A cysteine, the only one in the target, sits on a loop among the largely acidic helices of this binding site. The target is a YozE SAM-like domain-containing protein from Streptomycetaceae, possibly just one domain of it, and the binder is an antibody Fv. Every structure and binding outcome here comes from computation, not experiment.

Target sequence: MSNEPSDFRAWLMRHVGEQSAIGDLARDVRDDAEWPEGEPESFELYNEYLDSMNACEGALDALEKAWSRYDGIRT

Starting design: VH: QVQLQESGPGLVKPSETLSLTCTVSGFSVSGLDTDWIRQPPGKGLEWIGVIKVLDYTRYNSALRSRVSITKDTSKNQFSLKLSSVTAADTAVYYCASTPFSIDDDDSDTTYWGQGTLVTVSS VL: DVVMTQSPLSLPVTLGQPASISCKSSQSLVDSFGKNYLYWFLQRPGQSPRRLIYLASNRASGVPDRFSGSGSGTDFTLKISRVEAEDVGVYYCLQSIQYPKTFGGGTKVEIK

A model of the two together, with the target as the first chain:
Amino acid sequence: MSNEPSDFRAWLMRHVGEQSAIGDLARDVRDDAEWPEGEPESFELYNEYLDSMNACEGALDALEKAWSRYDGIRT
Amino acid sequence: QVQLQESGPGLVKPSETLSLTCTVSGFSVSGLDTDWIRQPPGKGLEWIGVIKVLDYTRYNSALRSRVSITKDTSKNQFSLKLSSVTAADTAVYYCASTPFSIDDDDSDTTYWGQGTLVTVSS
Amino acid sequence: DVVMTQSPLSLPVTLGQPASISCKSSQSLVDSFGKNYLYWFLQRPGQSPRRLIYLASNRASGVPDRFSGSGSGTDFTLKISRVEAEDVGVYYCLQSIQYPKTFGGGTKVEIK
Repeated sequence: MSNEPSDFRAWLMRHVGEQSAIGDLARDVRDDAEWPEGEPESFELYNEYLDSMNACEGALDALEKAWSRYDGIRT
Repeated sequence: QVQLQESGPGLVKPSETLSLTCTVSGFSVSGLDTDWIRQPPGKGLEWIGVIKVLDYTRYNSALRSRVSITKDTSKNQFSLKLSSVTAADTAVYYCASTPFSIDDDDSDTTYWGQGTLVTVSS
Repeated sequence: DVVMTQSPLSLPVTLGQPASISCKSSQSLVDSFGKNYLYWFLQRPGQSPRRLIYLASNRASGVPDRFSGSGSGTDFTLKISRVEAEDVGVYYCLQSIQYPKTFGGGTKVEIK
């Protein structure tokens, strides 16, 4: 019935074609073989991951916006 | 209209903890990214740290071991704590807030408090 | 930490004449989307800082069009096309590409 994404990464991948900060993040995540998987998803998990990789503030800001948009869909 | 007002003791003794509150009216703190900035008398601006809408914090490298920024949604306030102060921490302290947008548009508006002088002296 | 270098430190200006302030960063401030995370502020005597320019070239709301920002990467310029008396104060650049955010040392503009 619904074509809803199963998790945040799946939701984010639908944005890879966007000319935006979220689209840029989506492309970075698509190409990131080390993206956290197999754990319960959370903003904290992904924020700590990107911070550990020395992501710029633009990427961290994009994650906050993307997560906020995604989480609003779930709830 | 959005207004920010810093408050706290104007005088703090060396080795004690500086505690400041930024009280916000006209907007919920749950929707604001908020920076703390300080300015020693006669000197330039120094970024202290930030608390973001999703509650993560980042701090100035030189202050990281001594600083804590928190948010209280029930009082609509941000707080700054700086431990183990010395005379070098004497400054005007500002809070500055930017509304968070869930859309991908950047905000062109930042609101500043008027600043509050904290003097560290015996 | 990203180091921000402003020049000149002091800029005496003549009313009605143009003025230009430089800000250079130790690392690129551009992200992969092409945004430059560089901001300009003015602090008038006895006042809180006021944001003039965001993302290198966008004027903040209520900022007169005589202010313009330009540059990309590591070299940025704030220009005032015709200096007015109310433009006196200290100008700061700020980078936010990486934490910790860092200010330049300031440029004091005063009427000569």

Antibody residues are marked heavy or light and numbered sequentially along each chain; unmarked residues belong to the target. Each candidate is made from and compared with the reference, the best design so far.

The first candidate combines heavy D104->S in CDR-H3 with light Y99->F in CDR-L3. The aspartate hydrogen-bonds to the backbone of A21, while the tyrosine rests against E57 and L60 and hydrogen-bonds to E57. The predicted effect is positive, and both mutations are kept. Heavy S104 hydrogen-bonds to K65 through its backbone, and light F99 keeps the ring contacts without the hydroxyl. Shedding a negative charge near an acidic target may help, though neither mutation is tested alone.

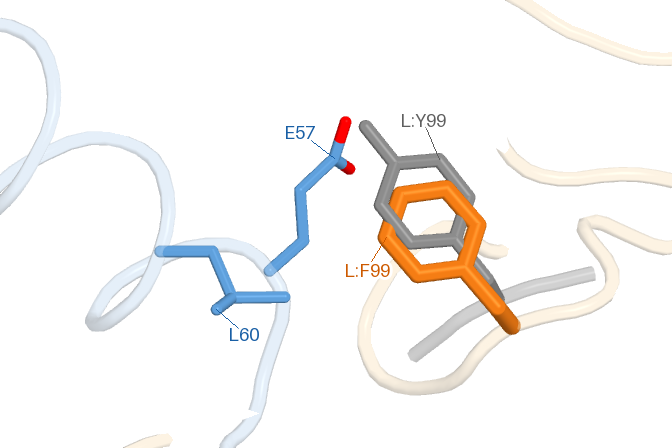
Light Y99->F beside E57 and L60, with the old side chain gray, the new one orange and target residues blue. Throughout, dashed lines are the polar contacts of just the one model drawn; the text counts only contacts that most of the models share.

In CDR-H2, heavy K52->R comes with heavy L54->F. The lysine forms salt bridges with E57 and D61; the leucine touches F43 and E64 and makes a backbone hydrogen bond to E64. Computed binding goes up, making this the reference. Heavy R52 bridges E57, D61 and E64, and heavy F54 reaches W67 as well as F43 and E64, although the backbone bonds from heavy positions 53 and 54 disappear. The broad guanidinium probably suits the acid cluster, and the larger ring the aromatic patch.

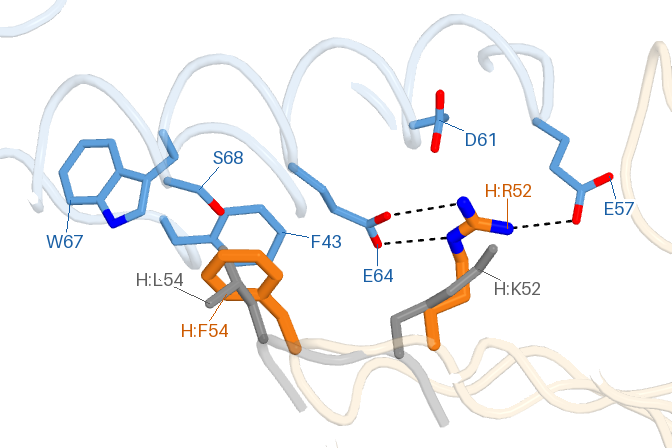
Heavy K52->R and L54->F with F43, E57, D61, E64 and W67.

Heavy R58->Y, also in CDR-H2, replaces an arginine that lies against D51 and pairs with its charge. This candidate ranks better and is carried forward. The tyrosine hydrogen-bonds to N47 and D51 and contacts L60, while nearby heavy Y56 gains a hydrogen bond to E48. A ring tipped with a hydroxyl seems to fit this mixed polar and nonpolar surface better than a positive charge does.

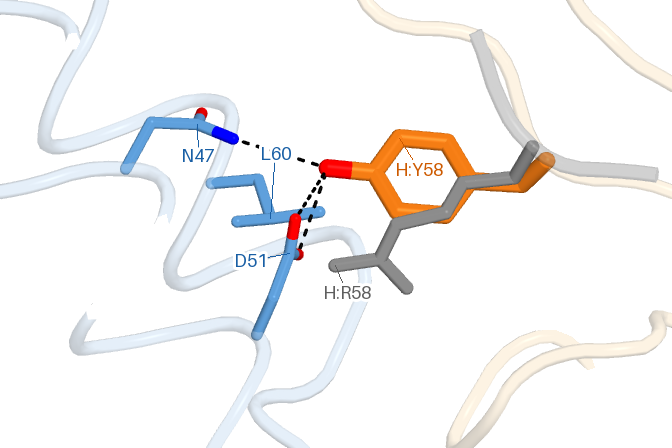
Heavy R58->Y with N47, D51 and L60.

The next candidate joins heavy S101->D and heavy T110->N to light Y37->R. The serine only grazes K65, the threonine has no lasting target contact, and the tyrosine, in CDR-L1, covers C56 and G58. Predicted affinity is higher, so all three enter the reference. None of the new side chains engages the target much, but other CDR-L1 residues do: light D31 meets C56, light S32 hydrogen-bonds to D28, and light F33 reaches L25. The loop may settle differently, though no single mutation can be credited.

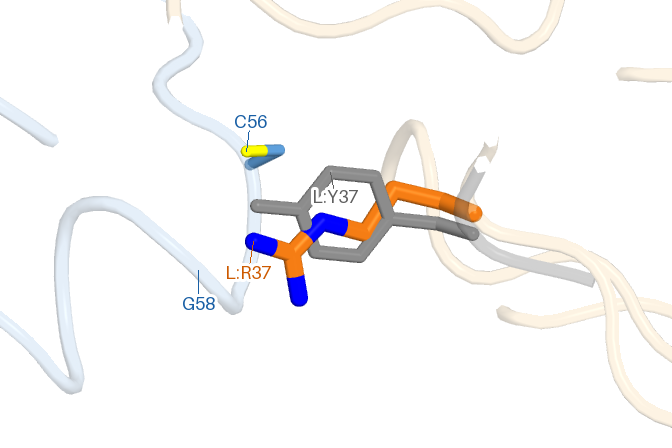
Light Y37->R near C56 and G58.

Heavy F100->Y and heavy D105->F both alter CDR-H3. The original phenylalanine leans on E64 and K65; the aspartate contacts S20 and A21, with hydrogen bonds to the A21 backbone and, through its own backbone, to K65. The pair is inferior by the score and is dropped. Heavy Y100 adds hydrogen bonds to S68 and the backbone of E64 and K65, and heavy F105 lies across Q19, S20 and A21. Losing the hydrogen bonds at heavy 105 may outweigh these gains.

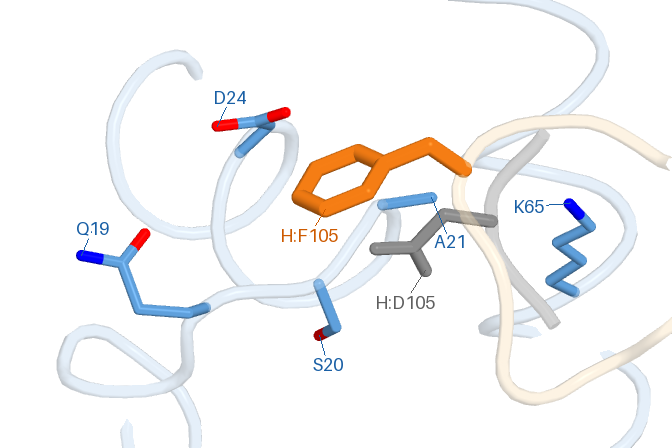
Heavy D105->F with Q19, S20, A21, D24 and K65.

Heavy Y58->D is tried with the reversion light F99->Y. The heavy tyrosine engages N47, D51 and L60, and the light phenylalanine E57 and L60. Computed binding goes down sharply, and the reference stands. No reliable binding pose emerges, so new contacts cannot be read. An aspartate facing D51 is a plausible cause, since earlier designs accommodate light Y99.

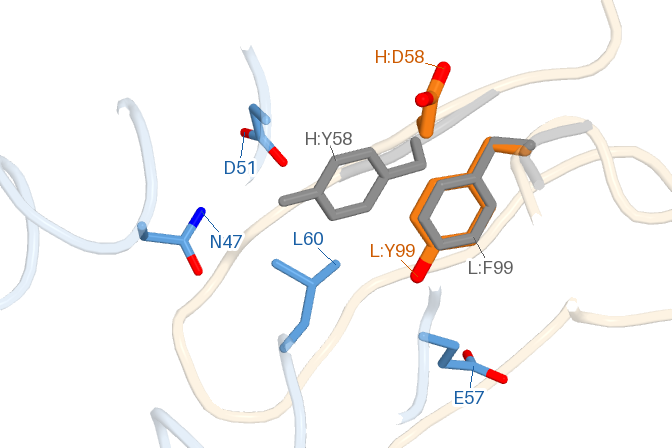
Heavy Y58->D and light F99->Y, overlaid on the reference pose, with N47, D51, E57 and L60.

Another candidate pairs heavy F54->Q with heavy Y58->R, replacing one ring that contacts F43, E64 and W67 and another that contacts N47, D51 and L60. It ranks far worse and is set aside. The glutamine hydrogen-bonds to S68 but misses W67, and the arginine offers only a salt bridge to D51. This agrees with the earlier preference for tyrosine at heavy 58, and losing the other ring may add to the cost.

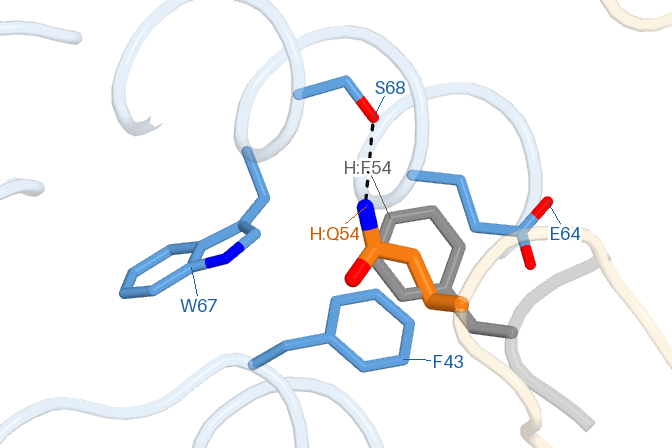
Heavy F54->Q with F43, E64, W67 and S68.

Heavy Y56->D accompanies heavy D105->E. The tyrosine spans F43, E44, N47 and E48, hydrogen-bonding to E48, while the aspartate holds S20, A21 and K65. The predicted effect is strongly negative, and neither is kept. The antibody cannot be placed on the target with confidence. Trading a broad ring for a carboxylate near E44 and E48 likely brings repulsion, though the longer acid at heavy 105 could also contribute.

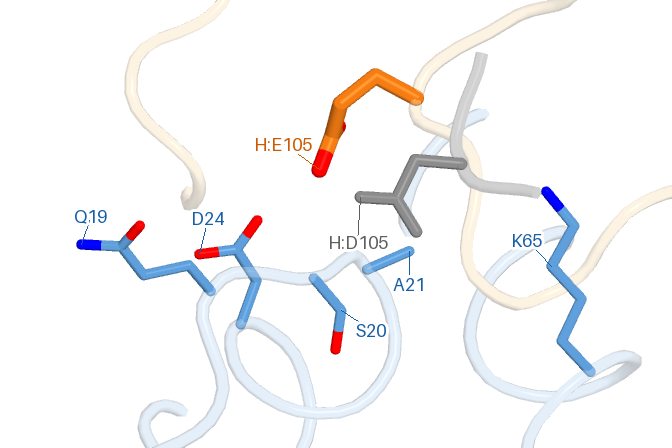
Heavy D105->E, overlaid on the reference pose, with Q19, S20, A21, D24 and K65.

On its own, heavy F100->R changes the ring that leans on E64 and K65. Predicted affinity is lower, so the phenylalanine stays. The arginine keeps those contacts and forms salt bridges with D61 and E64, but heavy R52 loses D61, heavy I102 no longer rests on R69, and light F99 leaves E57. The two arginines may be competing for the same acids.

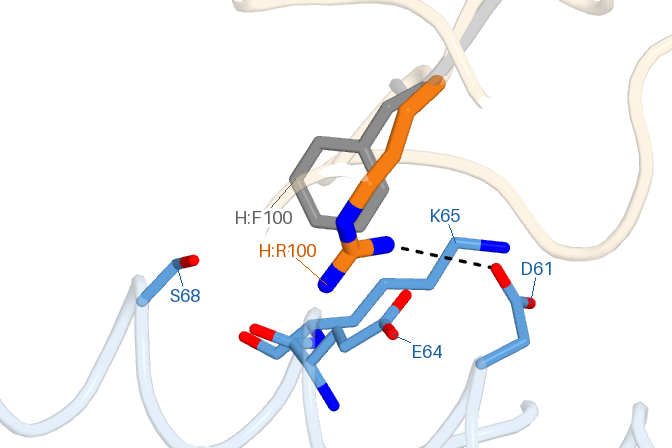
Heavy F100->R with D61, E64, K65 and S68.

Heavy Y56->S and heavy Y58->D replace the tyrosines that together cover F43, E44, N47, E48, D51 and L60. By the score this candidate is far inferior, and it is discarded. The serine just brushes N47 and E64, and the aspartate sits close to the negative charge of D51. Lost packing and repulsion probably overwhelm a new salt bridge between heavy D103 and R69.

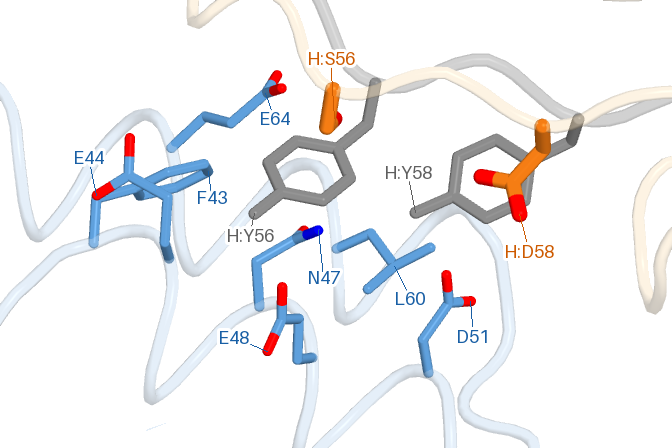
Heavy Y56->S and Y58->D with F43, E44, N47, E48, D51 and L60.

Heavy D33->T, light R37->Y and light K101->Y arrive together. The aspartate, in CDR-H1, lies near the like charges of D61 and E64, the arginine skims C56 and G58, and the lysine, in CDR-L3, forms a salt bridge with E57. Computed binding goes down, leaving the reference unchanged. Heavy T33 makes no stable contact, light Y37 covers C56, E57 and G58, and light Y101 touches E57. Both light 101 and heavy R52 lose their salt bridges to E57, which may cost more than any relief from repulsion returns.

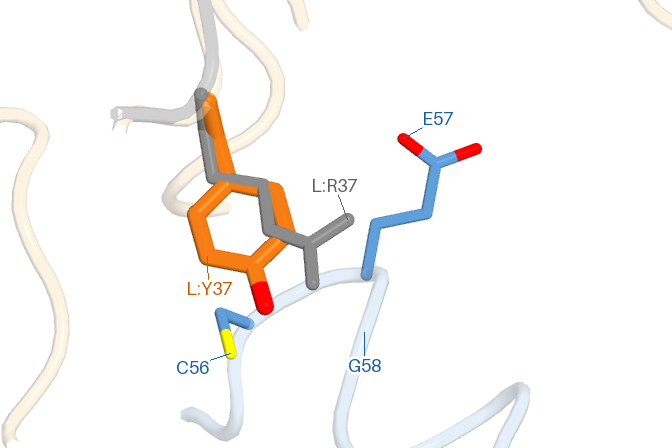
Light R37->Y with C56, E57 and G58.

Heavy R52->Y exchanges the arginine that bridges E57, D61 and E64 and lies against L60. Predicted affinity is much lower, and the arginine is retained. The tyrosine touches and hydrogen-bonds to E57 alone, and heavy Y58 loses its bond to D51. As a single mutation, this suggests that the acid cluster needs a positive partner here.

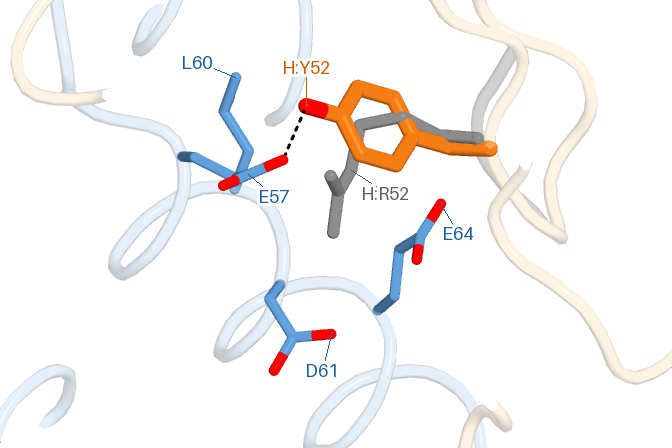
Heavy R52->Y with E57, L60, D61 and E64.

A further candidate carries heavy Y58->R, heavy I102->W and light F33->M. The tyrosine engages N47, D51 and L60, the isoleucine S68 and R69, and the phenylalanine nestles among D24, L25, D28, A59 and A62. The combination ranks far worse and is not adopted. Without a dependable pose, contacts cannot explain the result. Arginine at heavy 58 already ranks below tyrosine, but the share of the other mutations is unknown.

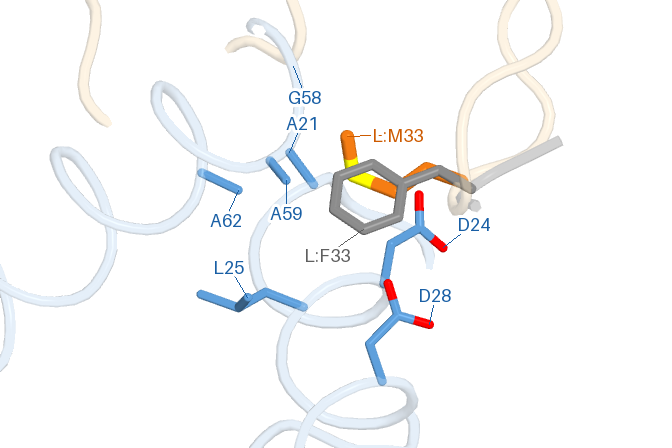
Light F33->M with D24, L25, D28, A59 and A62.

Heavy I102->T puts a smaller, polar side chain where isoleucine rests on S68 and R69 and makes a backbone hydrogen bond to R69. The predicted effect is about neutral, and the reference keeps isoleucine. Threonine gives up the packing but preserves the backbone bond, so that packing appears to add little.

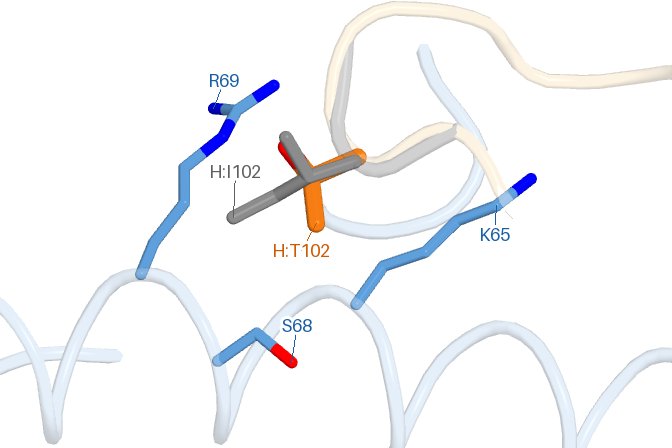
Heavy I102->T with K65, S68 and R69.

Heavy S104->R changes a serine whose only contact is a backbone hydrogen bond to K65. Computed binding is essentially unchanged, and serine stays. Arginine makes the same bond and adds none, which likely explains why such different side chains rank alike.

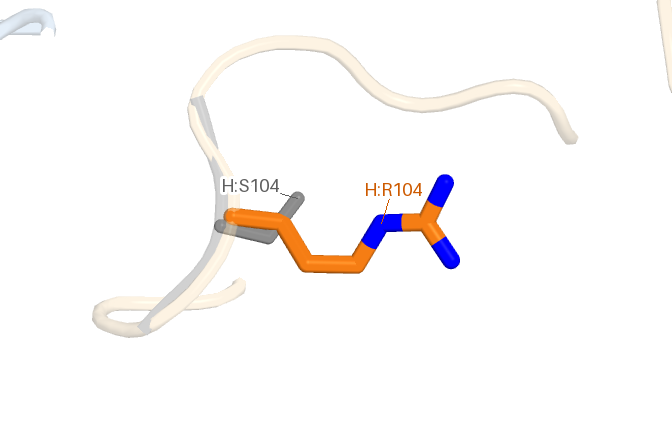
Heavy S104->R, with no target residue near enough to be drawn.

The best design overall is the fourth candidate, which ranks far better than the start and has a confidently predicted interface. It carries heavy K52->R, L54->F, R58->Y, S101->D, D104->S and T110->N, with light Y37->R and Y99->F.

Final design: VH: QVQLQESGPGLVKPSETLSLTCTVSGFSVSGLDTDWIRQPPGKGLEWIGVIRVFDYTYYNSALRSRVSITKDTSKNQFSLKLSSVTAADTAVYYCASTPFDIDSDDSDTNYWGQGTLVTVSS VL: DVVMTQSPLSLPVTLGQPASISCKSSQSLVDSFGKNRLYWFLQRPGQSPRRLIYLASNRASGVPDRFSGSGSGTDFTLKISRVEAEDVGVYYCLQSIQFPKTFGGGTKVEIK

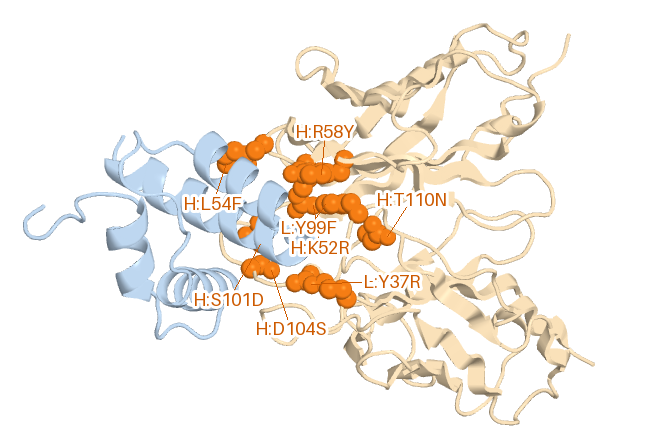
The final complex, with the target pale blue, the binder pale orange and side chains that differ from the start as orange spheres.

Against this target, the predictions favor an interface centered on CDR-H2: arginine at heavy 52 for E57, D61 and E64, and tyrosine at heavy 58 for N47, D51 and L60. Phenylalanine is preferred to arginine at heavy 100. Evidence from combined mutations also supports aromatic rings at heavy 54 and 56 around F43, aspartate at heavy 105 by A21, and lysine at light 101 for E57. Phenylalanines at light 33 and 99 supply further modelled packing, while heavy 102 and 104 tolerate some change with their backbone bonds intact. The predictions disfavor acids at heavy 56 or 58, removal of the positive partners of E57, and an added arginine that competes for acids already paired.